Interviewer: What is the target?

Designer: A PilT domain protein from Clostridia, or possibly one domain of it. The site is mostly helical, with some loops, and mixes hydrophobic patches with acidic side chains.

Interviewer: The target sequence is: MRAVIDTSVLVSAFLSKRSHPAKVLDAWILGRFTPVVSPELVREYAAVLVRDKFAVLGSVADRINLLEEILALPWVVMVHPKEKISVVQKDPEDDKVLECAVEGRAGWVVTGDKHLLELRSVRGVAIVTAEEFLRALGKG

The starting design, a 66-residue minibinder, is: DERRREFERKAREYIEKRKELQKLYKKLYNYDDYDDNEDLFEEIRELLKELRELISWFKEAYRERQ

Co-folded model of the target and the binder:
Amino acid sequence: MRAVIDTSVLVSAFLSKRSHPAKVLDAWILGRFTPVVSPELVREYAAVLVRDKFAVLGSVADRINLLEEILALPWVVMVHPKEKISVVQKDPEDDKVLECAVEGRAGWVVTGDKHLLELRSVRGVAIVTAEEFLRALGKG
Amino acid sequence: DERRREFERKAREYIEKRKELQKLYKKLYNYDDYDDNEDLFEEIRELLKELRELISWFKEAYRERQ
């Protein structure tokens, strides 16, 4: 299973604030699915993690090292999207996850973003919550 | 087979430590119940270090299998 994890889900998982995002990160770390990322998505992950509210994770360098460790897991796939996808004009973050998913042939985008979730799917990519994604992983 | 059992033991250790981290974050949310936050932050930092070590183990275990 190939999936793109939206920035808000990933950062929520790092803080272990919510059960389902934390379990999605567990699945990433344990190799239960193939995370698909792009340079633009990784830059967004890093830009959010350096904000002051993530200081419990350590210094800025510590937070970036943590991100690098999960990205260096050998089952992670990096793609370089060339096609622009514009579904919600006012939210370029949403465009990045869809572009990454289409280029990486991911079946899934995992997000908490209401605007994305309302689309249900784009070009055969299912747009799901962390809970819905975990149910799909549990079915095997 | 022995390697699969070791991976499963490490995976359970990771899950237990991640759940412990969630409990520490819950204590941090209830901050005024404790006299000294420094000890709680140190516990969180140490647990994050242990989790990062487990992540490194999973990476190396995968490479050895290849």

How do they meet, and how do we know?

Designer: Two binder helices lie against the site. Nothing here is measured in a lab: every structure and every effect comes from computational prediction.

Interviewer: Take R18I. The binder's Arg18, in the first helix, lies against target Ala22 and forms a salt bridge with Asp26. What is the predicted consequence for binding?

Designer: Decline, and a large one. The model can no longer place the binder reliably. Isoleucine is short and uncharged, so losing the salt bridge is the likely cause.

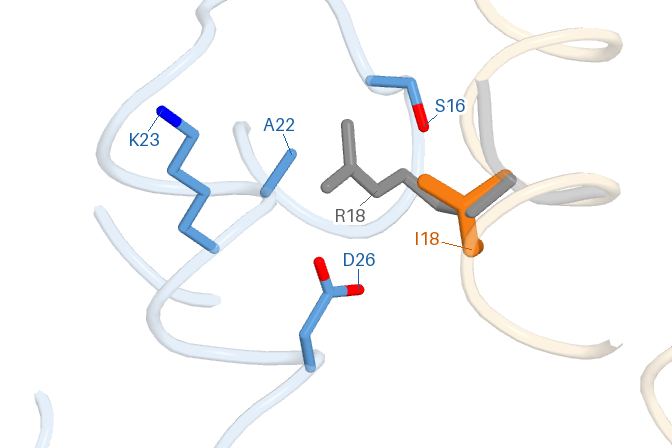
R18I overlaid on the earlier design's pose, with the old side chain gray, the new one orange, and target residues, including Ala22 and Asp26, blue. The close-ups each come from a single predicted structure, whose polar contacts are dashed; the text counts only contacts that most of the models share.

Interviewer: The binder's Leu48, in the second helix, rests on target Leu57. Is L48V predicted to be beneficial?

Designer: No, it is inconsequential, so the starting design stays. Valine only grazes target Leu57 and Leu66, which suggests that a little less bulk is tolerable here.

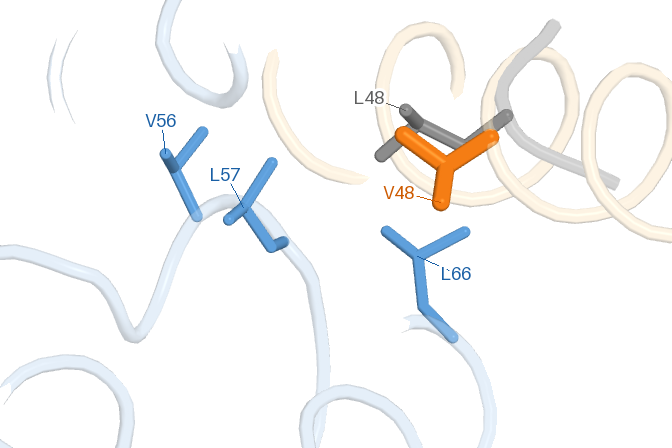
L48V with target Val56, Leu57 and Leu66.

Interviewer: R18H puts histidine in place of the binder arginine that pairs with target Asp26. Which way, if any, would predicted binding move?

Designer: Sharply downward, with no dependable binding arrangement. Histidine is polar, but shorter and mostly neutral, so it probably cannot replace the charge pair.

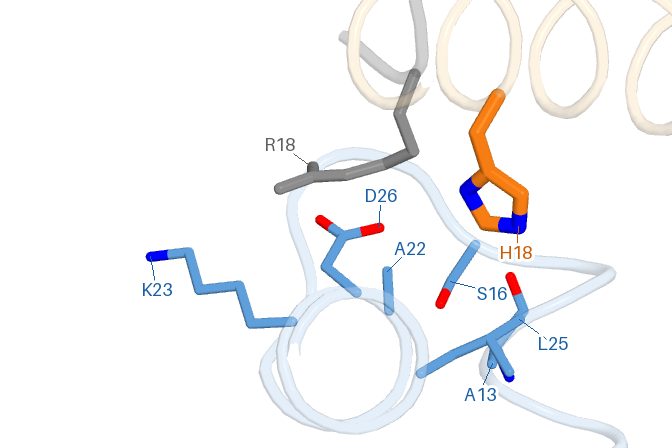
R18H with target residues including Ala22, Lys23 and Asp26.

Interviewer: The binder's Arg63, late in the second helix, has no lasting contact with the target. A verdict on the predicted effect of R63L?

Designer: Improvement. Leu63 settles against target Pro74, plausibly extending the hydrophobic interface over that ring. Binder Tyr25 also gains target Leu57, while binder Tyr14 leaves Leu30 and Lys59 leaves Ala72. This mutant becomes the best design so far, and the following ones carry R63L.

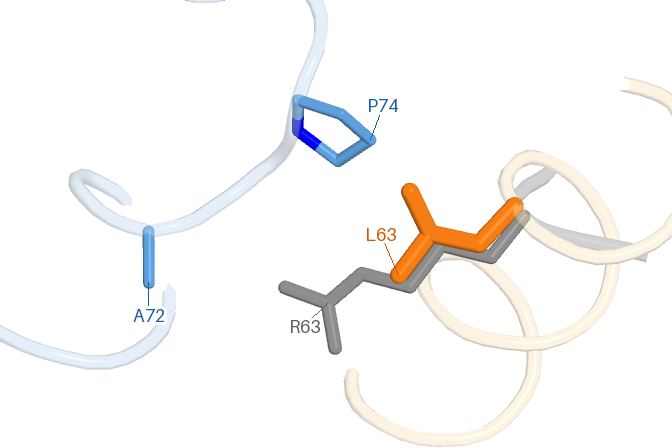
R63L with target Ala72 and Pro74.

Interviewer: The binder's Ile55, in the second helix, sits against target Ile29, Glu69 and Leu73. Would I55Q be expected to help?

Designer: No, it is strongly detrimental, and the predicted placement becomes uncertain. A polar amide is probably a poor partner for the hydrocarbon side chains of target Ile29 and Leu73.

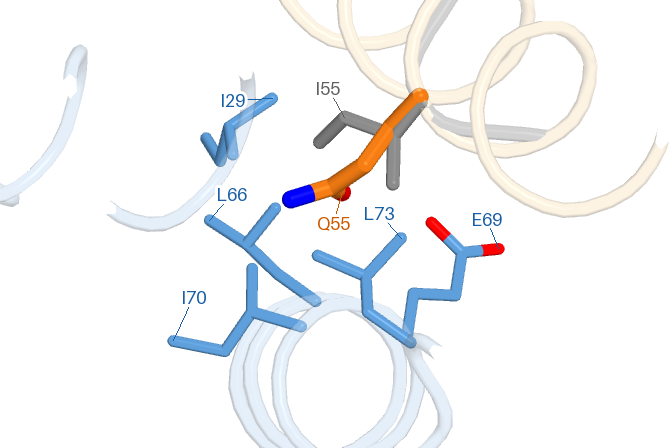
I55Q overlaid on the earlier design's pose, with target residues including Ile29, Glu69 and Leu73.

Interviewer: One turn back, the binder's Arg52 lies along target Leu66 and Glu69. Where does R52Y take predicted binding?

Designer: Far downward. Tyrosine keeps target Leu66 but loses Glu69, and binder Leu48 comes away from target Leu57. A flexible, positive side chain likely suits this acidic neighborhood better than a rigid, neutral ring.

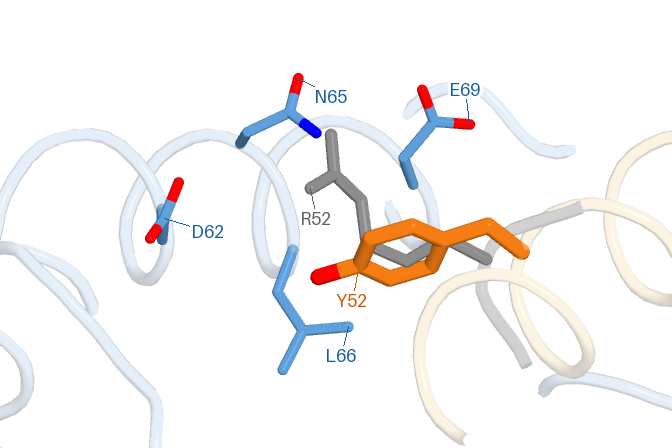
R52Y with target Asp62, Asn65, Leu66 and Glu69.

Interviewer: L48F changes the binder leucine that touches target Leu57. What is the prediction?

Designer: Decline, a steep one. Yet phenylalanine contacts both target Leu57 and Leu66, and binder Arg52 gains a salt bridge with target Asp62, so the contacts don't explain it. Since valine is tolerated, the ring may simply be too bulky.

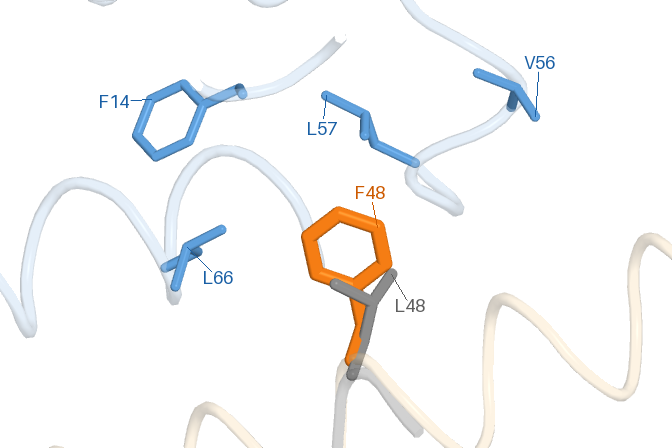
L48F with target Phe14, Val56, Leu57 and Leu66.

Interviewer: The binder's Tyr14, in the first helix, hydrogen-bonds to target Asp26 and leans on both it and Ile29. Does the model count Y14Q as beneficial?

Designer: No, it is very detrimental, leaving no trustworthy pose. Glutamine can donate hydrogen bonds too, but it presumably lacks the reach and the broad face to serve target Asp26 and Ile29 together.

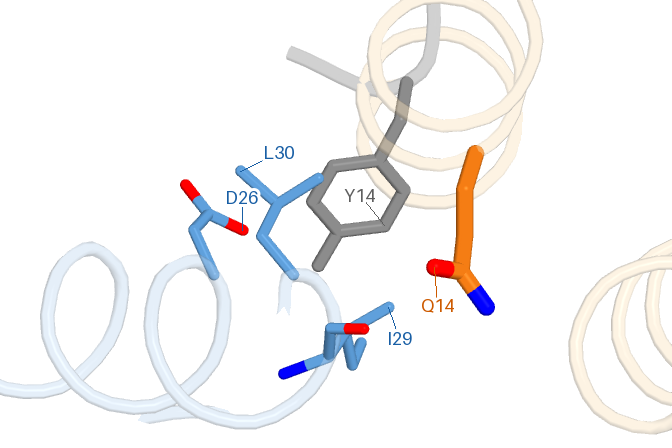
Y14Q with target Asp26, Ile29 and Leu30.

Interviewer: R18K swaps lysine for the binder arginine bridging to target Asp26 beside Ala22. In what direction, if any, is binding expected to go?

Designer: Steeply downward, and the binder again has no settled position. So positive charge alone seems insufficient. Taken with isoleucine and histidine, this points to arginine's length and its flat guanidinium group, which can engage both oxygens of a carboxylate.

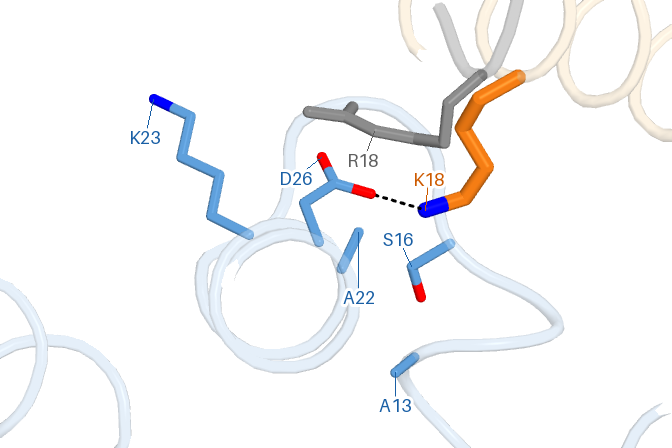
R18K with target residues including Ala22, Lys23 and Asp26.

Interviewer: The binder's Phe58, in the second helix, covers target Ile29 and Leu30. Can you sum up the modelled effect of F58N?

Designer: Decline, and it is severe. No convincing complex emerges. Small, polar asparagine would likely leave that hydrophobic patch uncovered.

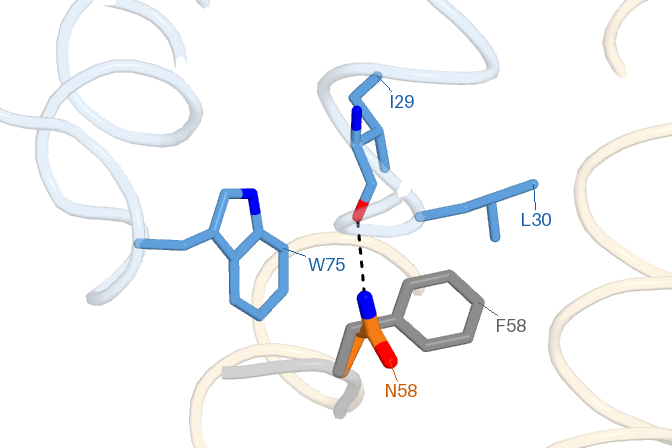
F58N with target Ile29, Leu30 and Trp75.

Interviewer: The binder's Arg45, also in the second helix, just brushes target Asp62. Is R45E a predicted benefit?

Designer: No, it is detrimental. Glutamate puts a negative charge near target Asp62, and repulsion is the likely problem. Contacts also go elsewhere: binder Tyr25 loses target Ser16, Phe41 loses Val56, and Leu48 loses Leu57.

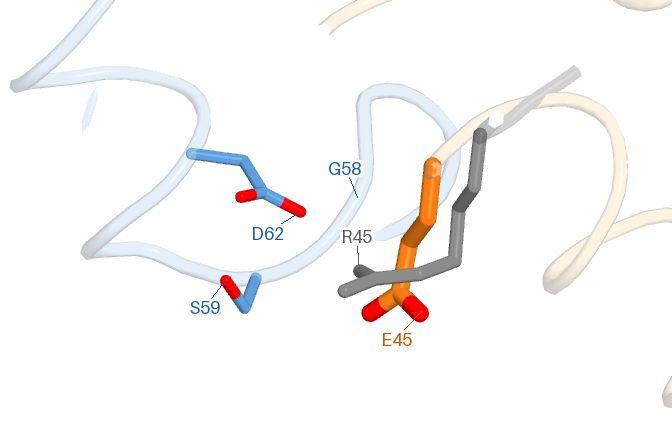
R45E with target Gly58, Ser59 and Asp62.

Interviewer: Early in the first helix, the binder's Phe7 makes only glancing contact with target Leu30. Which way, if any, does F7L shift predicted binding?

Designer: A long way downward. Leucine makes no consistent target contact. Binder Tyr14 gains target Leu30, but Tyr25 loses Ser16 and Leu48 loses Leu57. So faint an original contact hardly explains the drop. Perhaps the ring helps hold the binder's helices in position.

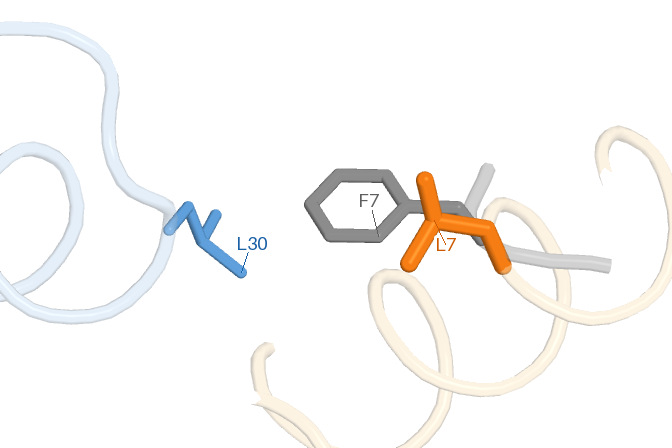
F7L with target Leu30.

Interviewer: R45Q puts glutamine where the binder's arginine skims target Asp62. Your prediction?

Designer: Improvement. Gln45 hydrogen-bonds to the backbone of target Val56, although binder Tyr14 loses its hydrogen bond to target Asp26, and Tyr25 loses Leu57. Glutamine is about the size of glutamate, but its neutral amide can donate a hydrogen bond and isn't repelled by Asp62, which probably accounts for their opposite effects. The best design so far is now R45Q+R63L.

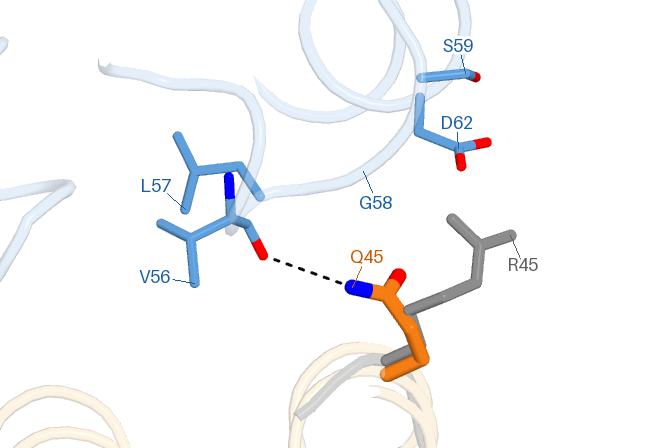
R45Q with target residues including Val56, Gly58 and Asp62.

Interviewer: The binder's Tyr25, in the first helix, touches target Leu15, Ser16 and Val56. Can Y25L be regarded as helpful in the model?

Designer: Yes, it is beneficial. Leucine keeps target Leu15 and Val56 and gives up Ser16. Binder Tyr29 gains a hydrogen bond to the backbone of target Leu15, while binder Ile44 leaves Val56. The smaller side chain may fit this hydrophobic spot better and let Tyr29 approach. Y25L+R45Q+R63L is the best design so far.

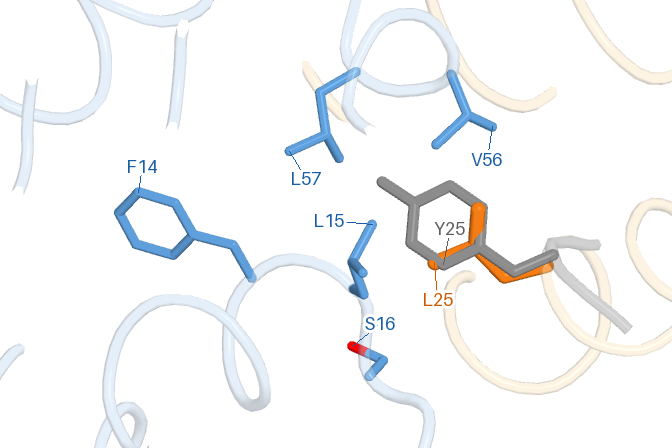
Y25L with target residues including Leu15, Ser16 and Val56.

Interviewer: In that design, binder Arg18 still touches target Ala22 and pairs with Asp26. Where would R18I move predicted binding now?

Designer: Sharply downward, once more without a reliable pose. The gains elsewhere apparently cannot make up for that salt bridge.

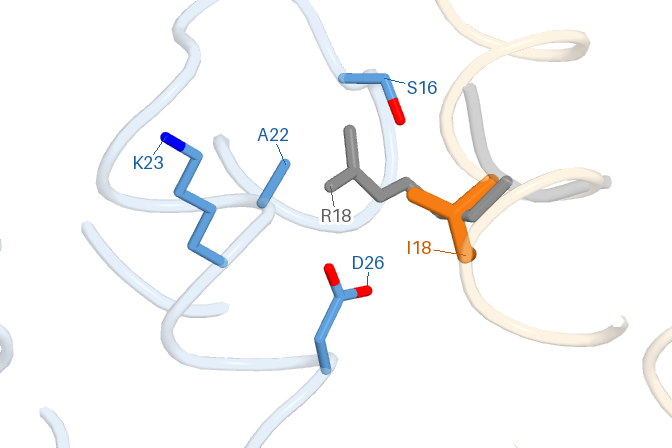
R18I overlaid on the earlier design's pose, with target Ser16, Ala22, Lys23 and Asp26.

Interviewer: The binder's Gln22, in the first helix, rests on target Ser16 and hydrogen-bonds to its backbone. What change is predicted for Q22A?

Designer: None. Alanine loses the hydrogen bond and hardly reaches Ser16, yet the mutant fares about the same. That bond may add little, since water can satisfy such groups too. Gln22 stays.

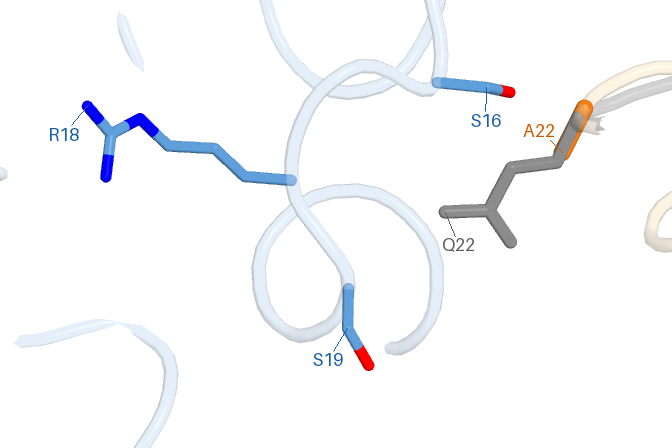
Q22A with target Ser16, Arg18 and Ser19.

Interviewer: Which design is best overall?

Designer: Y25L+R45Q+R63L. It is predicted to bind far better than the starting design, and its interface is modelled with confidence. Its sequence is: DERRREFERKAREYIEKRKELQKLLKKLYNYDDYDDNEDLFEEIQELLKELRELISWFKEAYLERQ

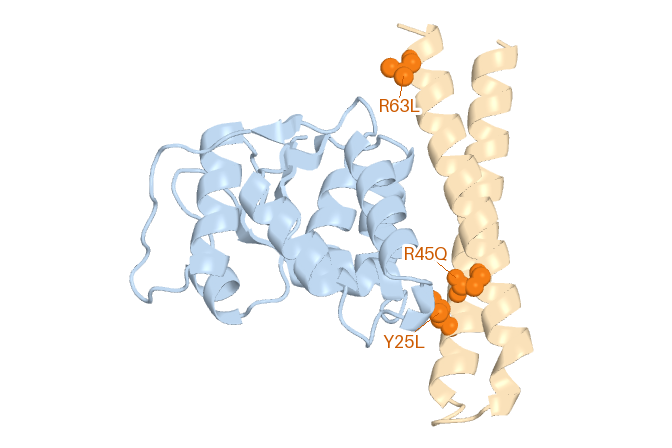
The whole final complex, with the target pale blue, the binder pale orange, and side chains that differ from the start as orange spheres.

Interviewer: So what does this target want from a binder?

Designer: The predictions favor arginine at binder position 18 and tyrosine at 14, both engaging target Asp26. In the final model, Tyr14 has its hydrogen bond there again. They favor hydrophobic cover for target Ile29, Leu30 and Leu73, from binder Ile55 and Phe58, and arginine at 52, which ends up salt-bridged to target Glu69.

Toward the ends of the site, they favor leucine at binder position 25 against target Leu15 and Val56, glutamine at 45 for the Val56 backbone, and leucine at 63 on Pro74. Binder position 48 accepts leucine or valine, and 22 accepts glutamine or alanine.

They argue against replacing binder Arg18, even with lysine, against polar amides at 14, 55 or 58, and against the aromatic rings tried at 48 and 52. They also disfavor a negative charge at 45, near target Asp62, and shrinking binder Phe7, however slight its contact looks.